# Reshaping a minibinder against a VapC family toxin

The starting design was a 69-residue helical minibinder modelled against an alphaproteobacterial VapC family toxin, part of a type II toxin-antitoxin system.

Target sequence: MRRASNAEGVPAPLVLLDTNVIVAALAEAHEHHRPSLALFAAEPPLNMAVAAHCYAEAFTTLTRRGLSVPFQWPPGEAWAALESVASVTRLVGLSPAQSFEAVRDFSASGQIGARIYDHMIGRAASACGAKILVTWNIGHFPRLGDGLEARTPIEVLAA

Starting binder: SAEELIRQILDTIDLYGEALADAERIIRIDGLPELNKRRIAFLLPMAGRYPRRIARLTEAAIEEIERRQ

Modelled complex:
């Protein structure tokens, strides 16, 4: 008789999924589709979290005309897919105060533009106690704090 | 090119088989009935997209072959 290994007194480490991993897992034409989807079928099951903000980013990507990956999903189909991600992951996020502080801290770093979204995802991973931030954009996360590291889906599945 | 489209069709067929095999494996895991149900409910609708993609790629490949004539 086999019980869930996660419940044997040592829970699986929490991993947080970046938006690009979620989009890749849902979009069958995406170049990274297979390894991203494989996270959801891993054995033993992964302890996966998604930041609330990442759902808004994923929705935007799935429903808009993109230059590289023009998805243009119907809004209802995009929501149904994201709802299914939420059904198998833990919903996490920054509090209003944490979100406001993240913008202030980002401003002091000298970084600009859309890199703020990477900053916010990294802070959400730290705030929820994740050990791994799962992303295809490793280079976007060079300065994660102690105990948190960025890995690709392939690297996660190989461990 | 038609050759690239055919390769994408074959890859999508493999993805479909992989998703079905994963669902079959997950249904046999003891001790996790609620998680297994949610994982299968996620995977099977996702697998339903592969036949539609195969159909779209097949139509595109036929059009490309006809355009060459």
């Amino acid at each position: 008789m086999r019980r869930a290994s996660n419940a044997e007194g040592v829970p699986a480490p929490l991993v947080l999924l970046d938006t690009n991993v979620i989009v890749a897992a849902l979009a069958e034409a995406h170049e990274h589709h297979r390894p991203s989807l494989a996270l959801f079928a891993a054995e033993p099951p992964l302890n996966m979290a998604v930041a609330a903000h990442c759902y808004a980013e994923a929705f935007t990507t799935l429903t808009r005309r993109g230059l590289s990956v023009p998805f243009q999903w119907p809004p209802g189909e995009a929501w149904a897919a994201l709802e299914s991600v939420a059904s198998v992951t833990r919903l996490v996020g920054l509090s209003p105060a944490q979100s406001f502080e993240a913008v202030r801290d980002f401003s002091a770093s000298g970084q600009i533009g859309a890199r703020i979204y990477d900053h916010m995802i990294g802070r959400a991973a730290s705030a929820c106690g994740a050990k791994i931030l799962v992303t295809w954009n490793i280079g976007h996360f060079p300065r994660l704090g102690d105990g948190l590291e960025a890995r690709t889906p392939i690297e996660v599945l190989a461990a | 090119s038609a050759e690239e489209l055919i390769r994408q069709i074959l890859d999508t067929i493999d993805l479909y088989g992989e998703a079905l095999a994963d669902a079959e494996r997950i249904i046999r895991i003891d001790g996790l009935p609620e998680l297994n149900k949610r994982r299968i409910a996620f995977l099977l609708p996702m697998a339903g997209r592969y036949p539609r993609r195969i159909a779209r790629l097949t139509e595109a490949a036929i059009e490309e072959i006809e355009r060459r004539q």

The binder met the toxin with two helices. On helix 1, D11 and E18 formed salt bridges with the target's R34, L15 lay against the target's H33 and R34, and R25 reached the target's A41 and E43.

On helix 2, F42 sat in a largely hydrophobic patch made of the target's L26, L37, F40, S84, V85 and V88, with the binder's M46 alongside. The binder's R38 and R39 hydrogen-bonded to the target's backbone, while its R49, Y50, R53 and R56 gathered around the target's E28.

All structures and outcomes here came from computational prediction of the interface, not from experiment. Each round added mutations to the best design so far, called the template, and was judged against it.

## The side of helix 2 and the loop before it

Round 1 introduced P33A/P45Y, which was predicted to stabilize the complex. Neither binder proline had made a lasting contact with the toxin, and the alanine in the loop made none either. The new Y45, however, lay against the target's A81 and S84 and hydrogen-bonded to the backbone of A81.

Tyrosine suits a surface of small residues, since its ring can cover them while its hydroxyl finds a polar partner. Removing a proline may also have steadied helix 2, although the two mutations were not tested apart. The pair became part of the template.

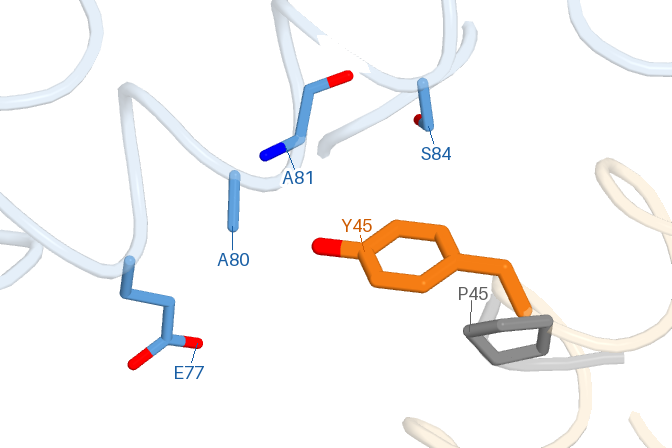
P45Y near the target's E77, A80, A81 and S84, with the old side chain in gray, the new one in orange and target residues in blue. In every panel, a dashed line is a polar contact in that particular model; a bond that most other predictions lack is treated as absent in the text.

## Two leucines and their surroundings

In round 2, L15G/L35I was predicted to be tolerated, with little change either way. The binder's L15 had rested on the target's H33 and R34, whereas glycine only grazed R34. At binder position 35, isoleucine gave up leucine's contact with the target's P45 and just brushed the target's V88. Since both contacts could go at so little cost, neither leucine seemed essential. The template stayed as it was.

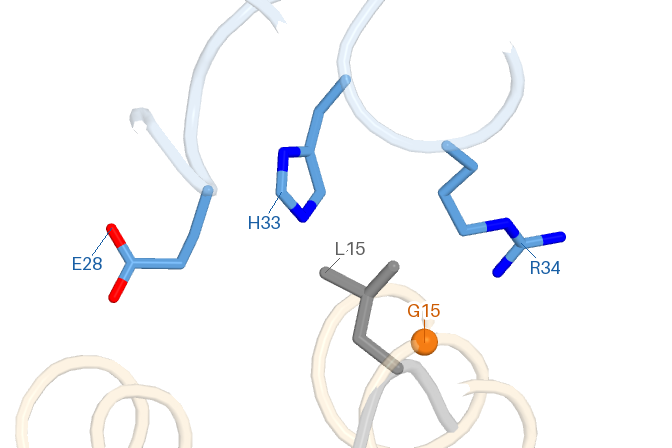
L15G beside the target's E28, H33 and R34.

Round 3 tried L15K/R25M, and this pair was predicted to weaken binding. K15 kept the contacts with the target's H33 and R34 and added a hydrogen bond to the backbone of the target's E28, but it also put a positive charge close to R34.

Meanwhile, the binder's R25 had hydrogen-bonded to the backbone of the target's A41 and formed a salt bridge with its E43. Methionine could do neither and made no stable contact. Charge repulsion, the lost arginine or both could explain the result, and the pair was dropped.

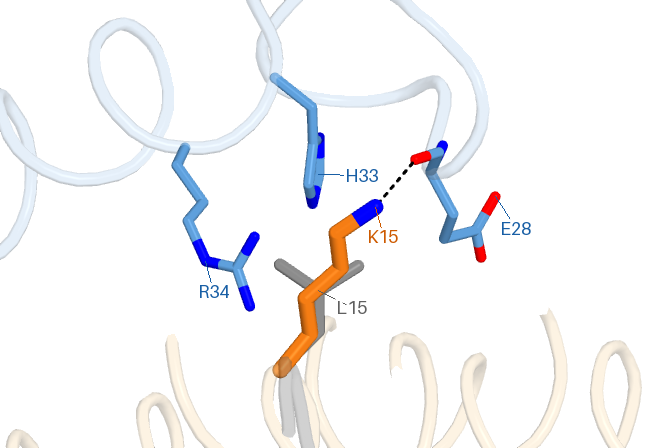
L15K with the target's E28, H33 and R34.

## The arginines along helix 2

R39L/R53K, in round 4, was predicted to be severely damaging. In the template, the binder's R39 hydrogen-bonded to the backbone of the target's A42, paired with its E43 and lay against its P45. The binder's R53 touched the target's E28 and A29.

The variant could not be placed on the toxin with confidence, so there were no new contacts to read. Leucine lacks arginine's charge and hydrogen-bonding groups, while lysine at least keeps the charge. That made position 39 the likelier cause, without proving it. Neither mutation was kept.

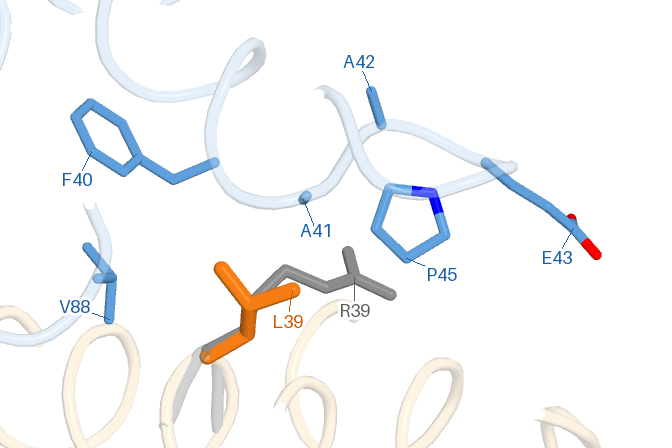
R39L facing the target's F40, A41, A42, E43, P45 and V88.

Round 5 made the single mutation R52L, which left predicted binding about the same. In the template, the binder's R52 had a salt bridge to the target's E77. Leucine made no persistent contact, and the binder's R49 picked up a hydrogen bond to the backbone of the target's L26. The bridge seemed dispensable, perhaps because R49 also paired with E77. The template was unchanged.

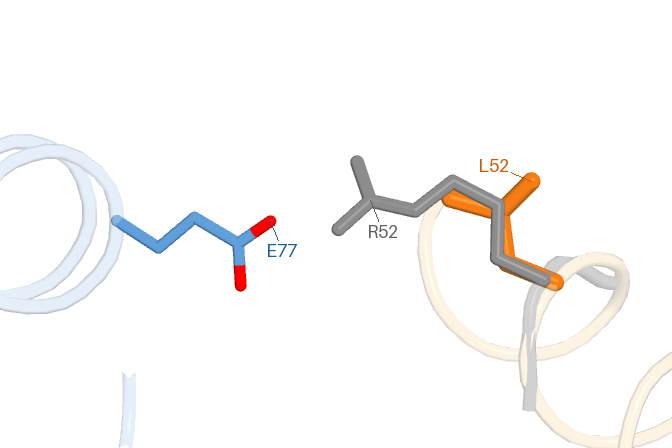
R52L and the target's E77.

For round 6, the mutations were R39Q/R49D, and they were predicted to destabilize the complex greatly. Q39 still touched the target's P45 and hydrogen-bonded to the backbone of its F40 and A42, but a neutral side chain could not keep the salt bridge to the target's E43.

The binder's R49 had bridged the target's E28 and E77 and leaned on its W73, and aspartate lost all of this. Removing two positive charges and adding a negative one was probably a poor match for these acidic parts of the toxin. The variant was discarded.

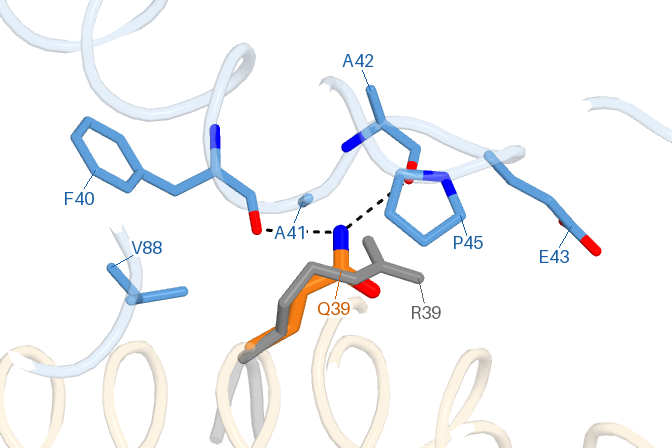
R39Q alongside the target's F40, A41, A42, E43, P45 and V88.

## Around the target's A41 and E43

Round 7 combined R25M/R38T and was predicted to be damaging. The binder's R38 made only glancing contact with the target's S87 and V88 in this template, and threonine did much the same. M25 merely skimmed the target's A41 and E43, where arginine had supplied a hydrogen bond and a salt bridge.

R25M had now weakened predicted binding in two different pairings, which suggested that the arginine mattered, although it was never changed alone. The template kept R25 and R38.

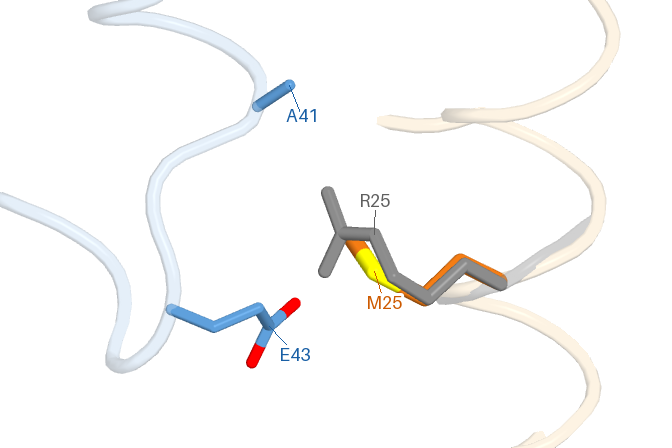
R25M next to the target's A41 and E43.

## The target's E28 and its neighbors

In round 8, D30T/Y50R was predicted to weaken binding sharply. The binder's D30 had sat near the like-charged E43 of the target, so a neutral threonine might have eased repulsion. The binder's Y50 had rested on the target's E28 and hydrogen-bonded to its H33.

No reliable binding position emerged for the variant. One reading is that a flexible arginine could not replace the tyrosine's flat ring and hydroxyl, even with a glutamate nearby, but a cost from D30T could not be excluded. Both were left behind.

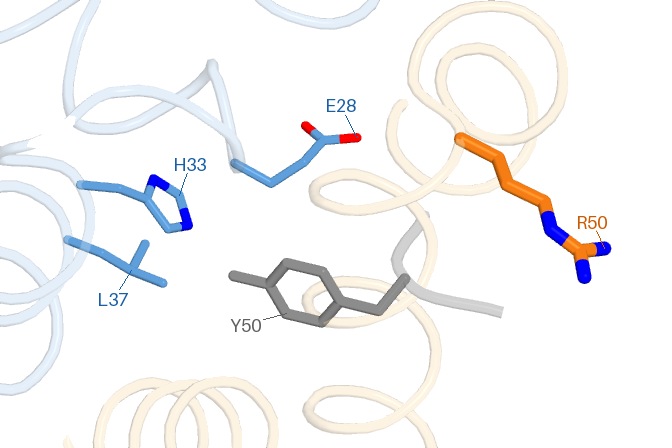
Y50R, with the variant laid onto the earlier design's pose, near the target's E28, H33 and L37.

R56M followed in round 9 and was predicted to be neutral. The binder's R56 had only a marginal contact with the target's E28 in the template, and methionine had no consistent partner. An arginine this peripheral apparently contributed little. The mutation was not adopted.

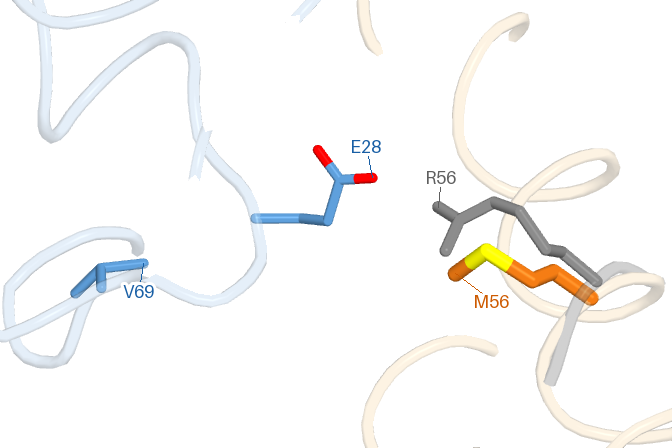
R56M with the target's E28 and V69.

## The target helix bearing H33 and R34

Round 10 brought E18Y/R39I, with a large predicted loss of stability for the complex. The binder's E18 had lain against the target's R34 and formed a salt bridge with it, which tyrosine cannot do. Isoleucine, like leucine earlier, had no way to reproduce the polar contacts of the binder's R39 with the target's A42 and E43.

The prediction gave no dependable arrangement of the two proteins. Losing charge pairs on both helices was a plausible reason, and the template stood.

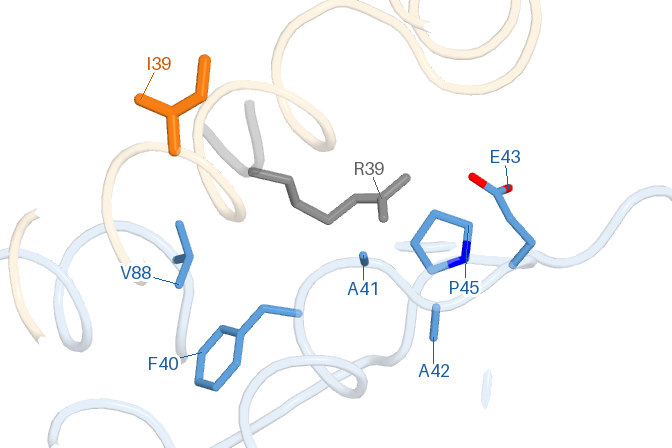
R39I, with the variant laid onto the earlier design's pose, by the target's F40, A41, A42, E43, P45 and V88.

Round 11 tested L15F/Y50A, which was predicted to be highly damaging. F15 lay against the target's E28, H33 and L37, no longer touching R34. A50 was too short to keep tyrosine's contacts with the target's E28 and H33.

The disturbance spread: the binder's D11 and R49 lost their salt bridges to the target's R34 and E77, respectively, and its F42 lost touch with the target's L26. Together with round 8, this pointed to Y50 as important, though the bulkier F15 may also have shifted the fit. The pair was rejected.

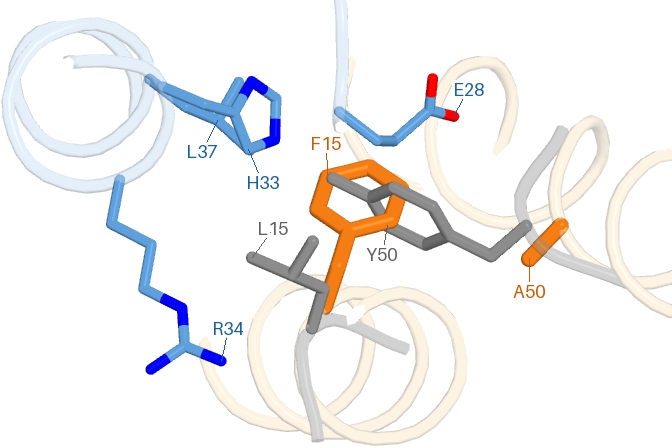
L15F/Y50A among the target's E28, H33, R34 and L37.

## The edges of the interface

In round 12, R52A was predicted to strengthen binding. Like leucine before it, alanine gave up the salt bridge to the target's E77 and made no contact of its own. Elsewhere, the binder's D30 was no longer close to the target's E43, but that had also happened in round 2 without a net benefit.

The contacts therefore did not explain why alanine did better than leucine, though its strong preference for helices may have helped. R52A joined the template.

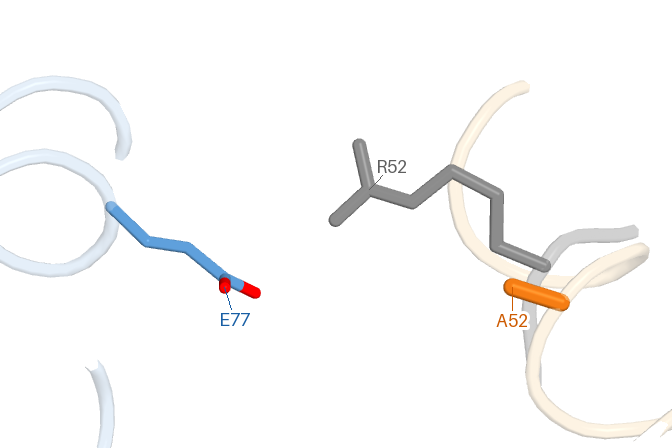
R52A opposite the target's E77.

Round 13 added L32K/P51A, a combination predicted to be advantageous. Neither position, one in the binder's loop and one in helix 2, held a contact with the toxin before or after. The binder's R53 did gain a salt bridge with the target's E28.

Any benefit was presumably indirect. Alanine restores a backbone hydrogen-bond donor that proline lacks, and lysine is more comfortable in water than leucine. Their shares could not be separated, and both were carried forward.

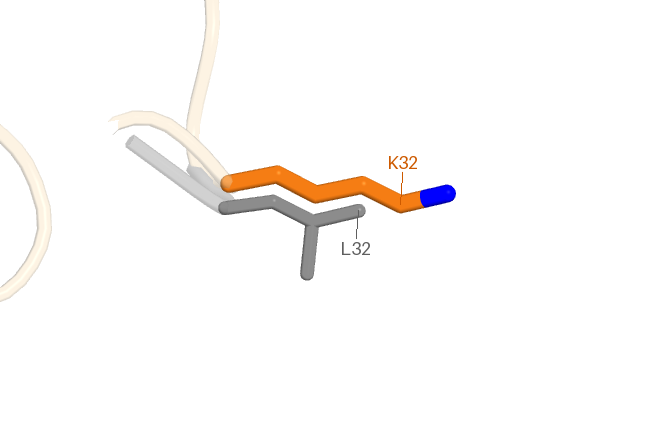
L32K, with no target residue close enough to be drawn.

A52R/T58I, in round 14, was predicted to be tolerated, bringing no clear gain or loss. The restored arginine did not recover its bridge to the target's E77, and binder position 58 stayed out of contact as either threonine or isoleucine. This fitted the view that position 52 was not a key direct contact. The template retained A52 and T58.

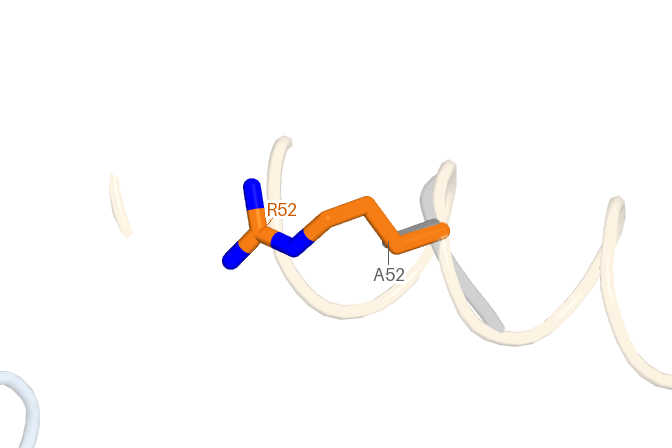
A52R, which has no target residue near enough to show.

## The hydrophobic patch

Round 15 paired R39K/F42M and was predicted to destabilize the complex. Lysine kept the positive charge, yet it touched only the target's V88. Gone were arginine's hydrogen bonds to the backbone of the target's F40 and A42, its salt bridge with E43 and its contact with P45.

M42 still met the target's F40, S84, V85 and V88 but no longer reached L26 or L37. Both substitutions were chemically conservative, so shape seemed to matter as well as charge and hydrophobicity. Neither entered the template.

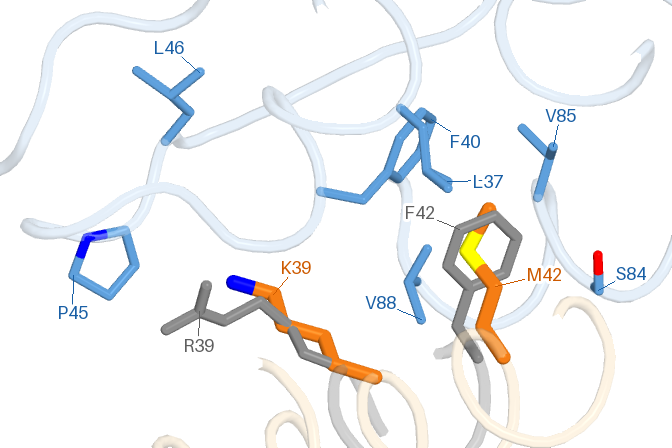
R39K/F42M against the target's L37, F40, P45, L46, S84, V85 and V88.

In round 16, E18Y/F42I was predicted to weaken binding substantially. Y18 stayed against the target's R34 but could not form the salt bridge. I42 touched the target's F40, S84 and V88 while losing L26, L37 and V85, and the binder's Y45 lost its hydrogen bond to the target's A81.

A short, branched side chain probably filled the patch less well than an aromatic ring, though E18Y may have shared the blame. The pair was set aside.

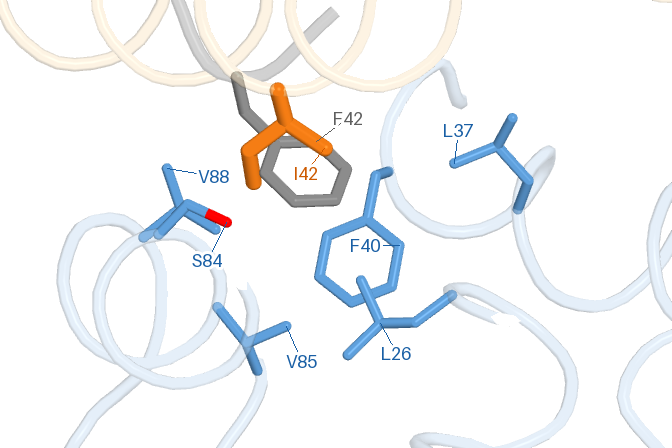
F42I within the patch formed by the target's L26, L37, F40, S84, V85 and V88.

## What this target wants from a binder

The best design overall was the template from round 13, carrying L32K/P33A/P45Y/P51A/R52A. It was predicted to bind far more strongly than the starting design, and its interface was modelled with confidence.

Final binder: SAEELIRQILDTIDLYGEALADAERIIRIDGKAELNKRRIAFLLYMAGRYAARIARLTEAAIEEIERRQ

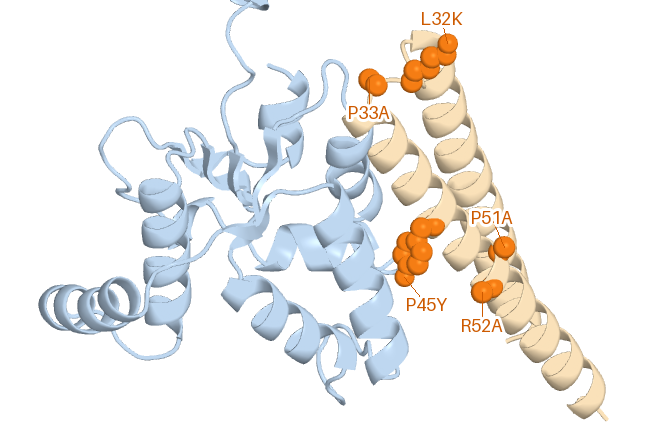
The whole final complex, with the target in pale blue, the binder in pale orange and side chains that differ from the start as orange spheres.

The predictions favored aromatic side chains along binder helix 2: F42 spanning the hydrophobic patch, Y45 on the target's A81 and S84, and Y50 against its E28 and H33. Around these they favored matching charges, with the binder's R25 and R39 at the target's E43 and nearby backbone, R49 at its E77, and E18 at its R34. These positions were changed only in pairs, so their individual importance remains an inference.

Binder positions 15, 35, 52 and 56 accepted at least some substitutions. The modelled gains came in rounds that replaced prolines or trimmed R52, and Y45 was the only new residue to hold a contact with the toxin.

The predictions argued against shrinking F42, replacing Y50, neutralizing E18 or R25, putting an acid at position 49, or exchanging R39, even for lysine.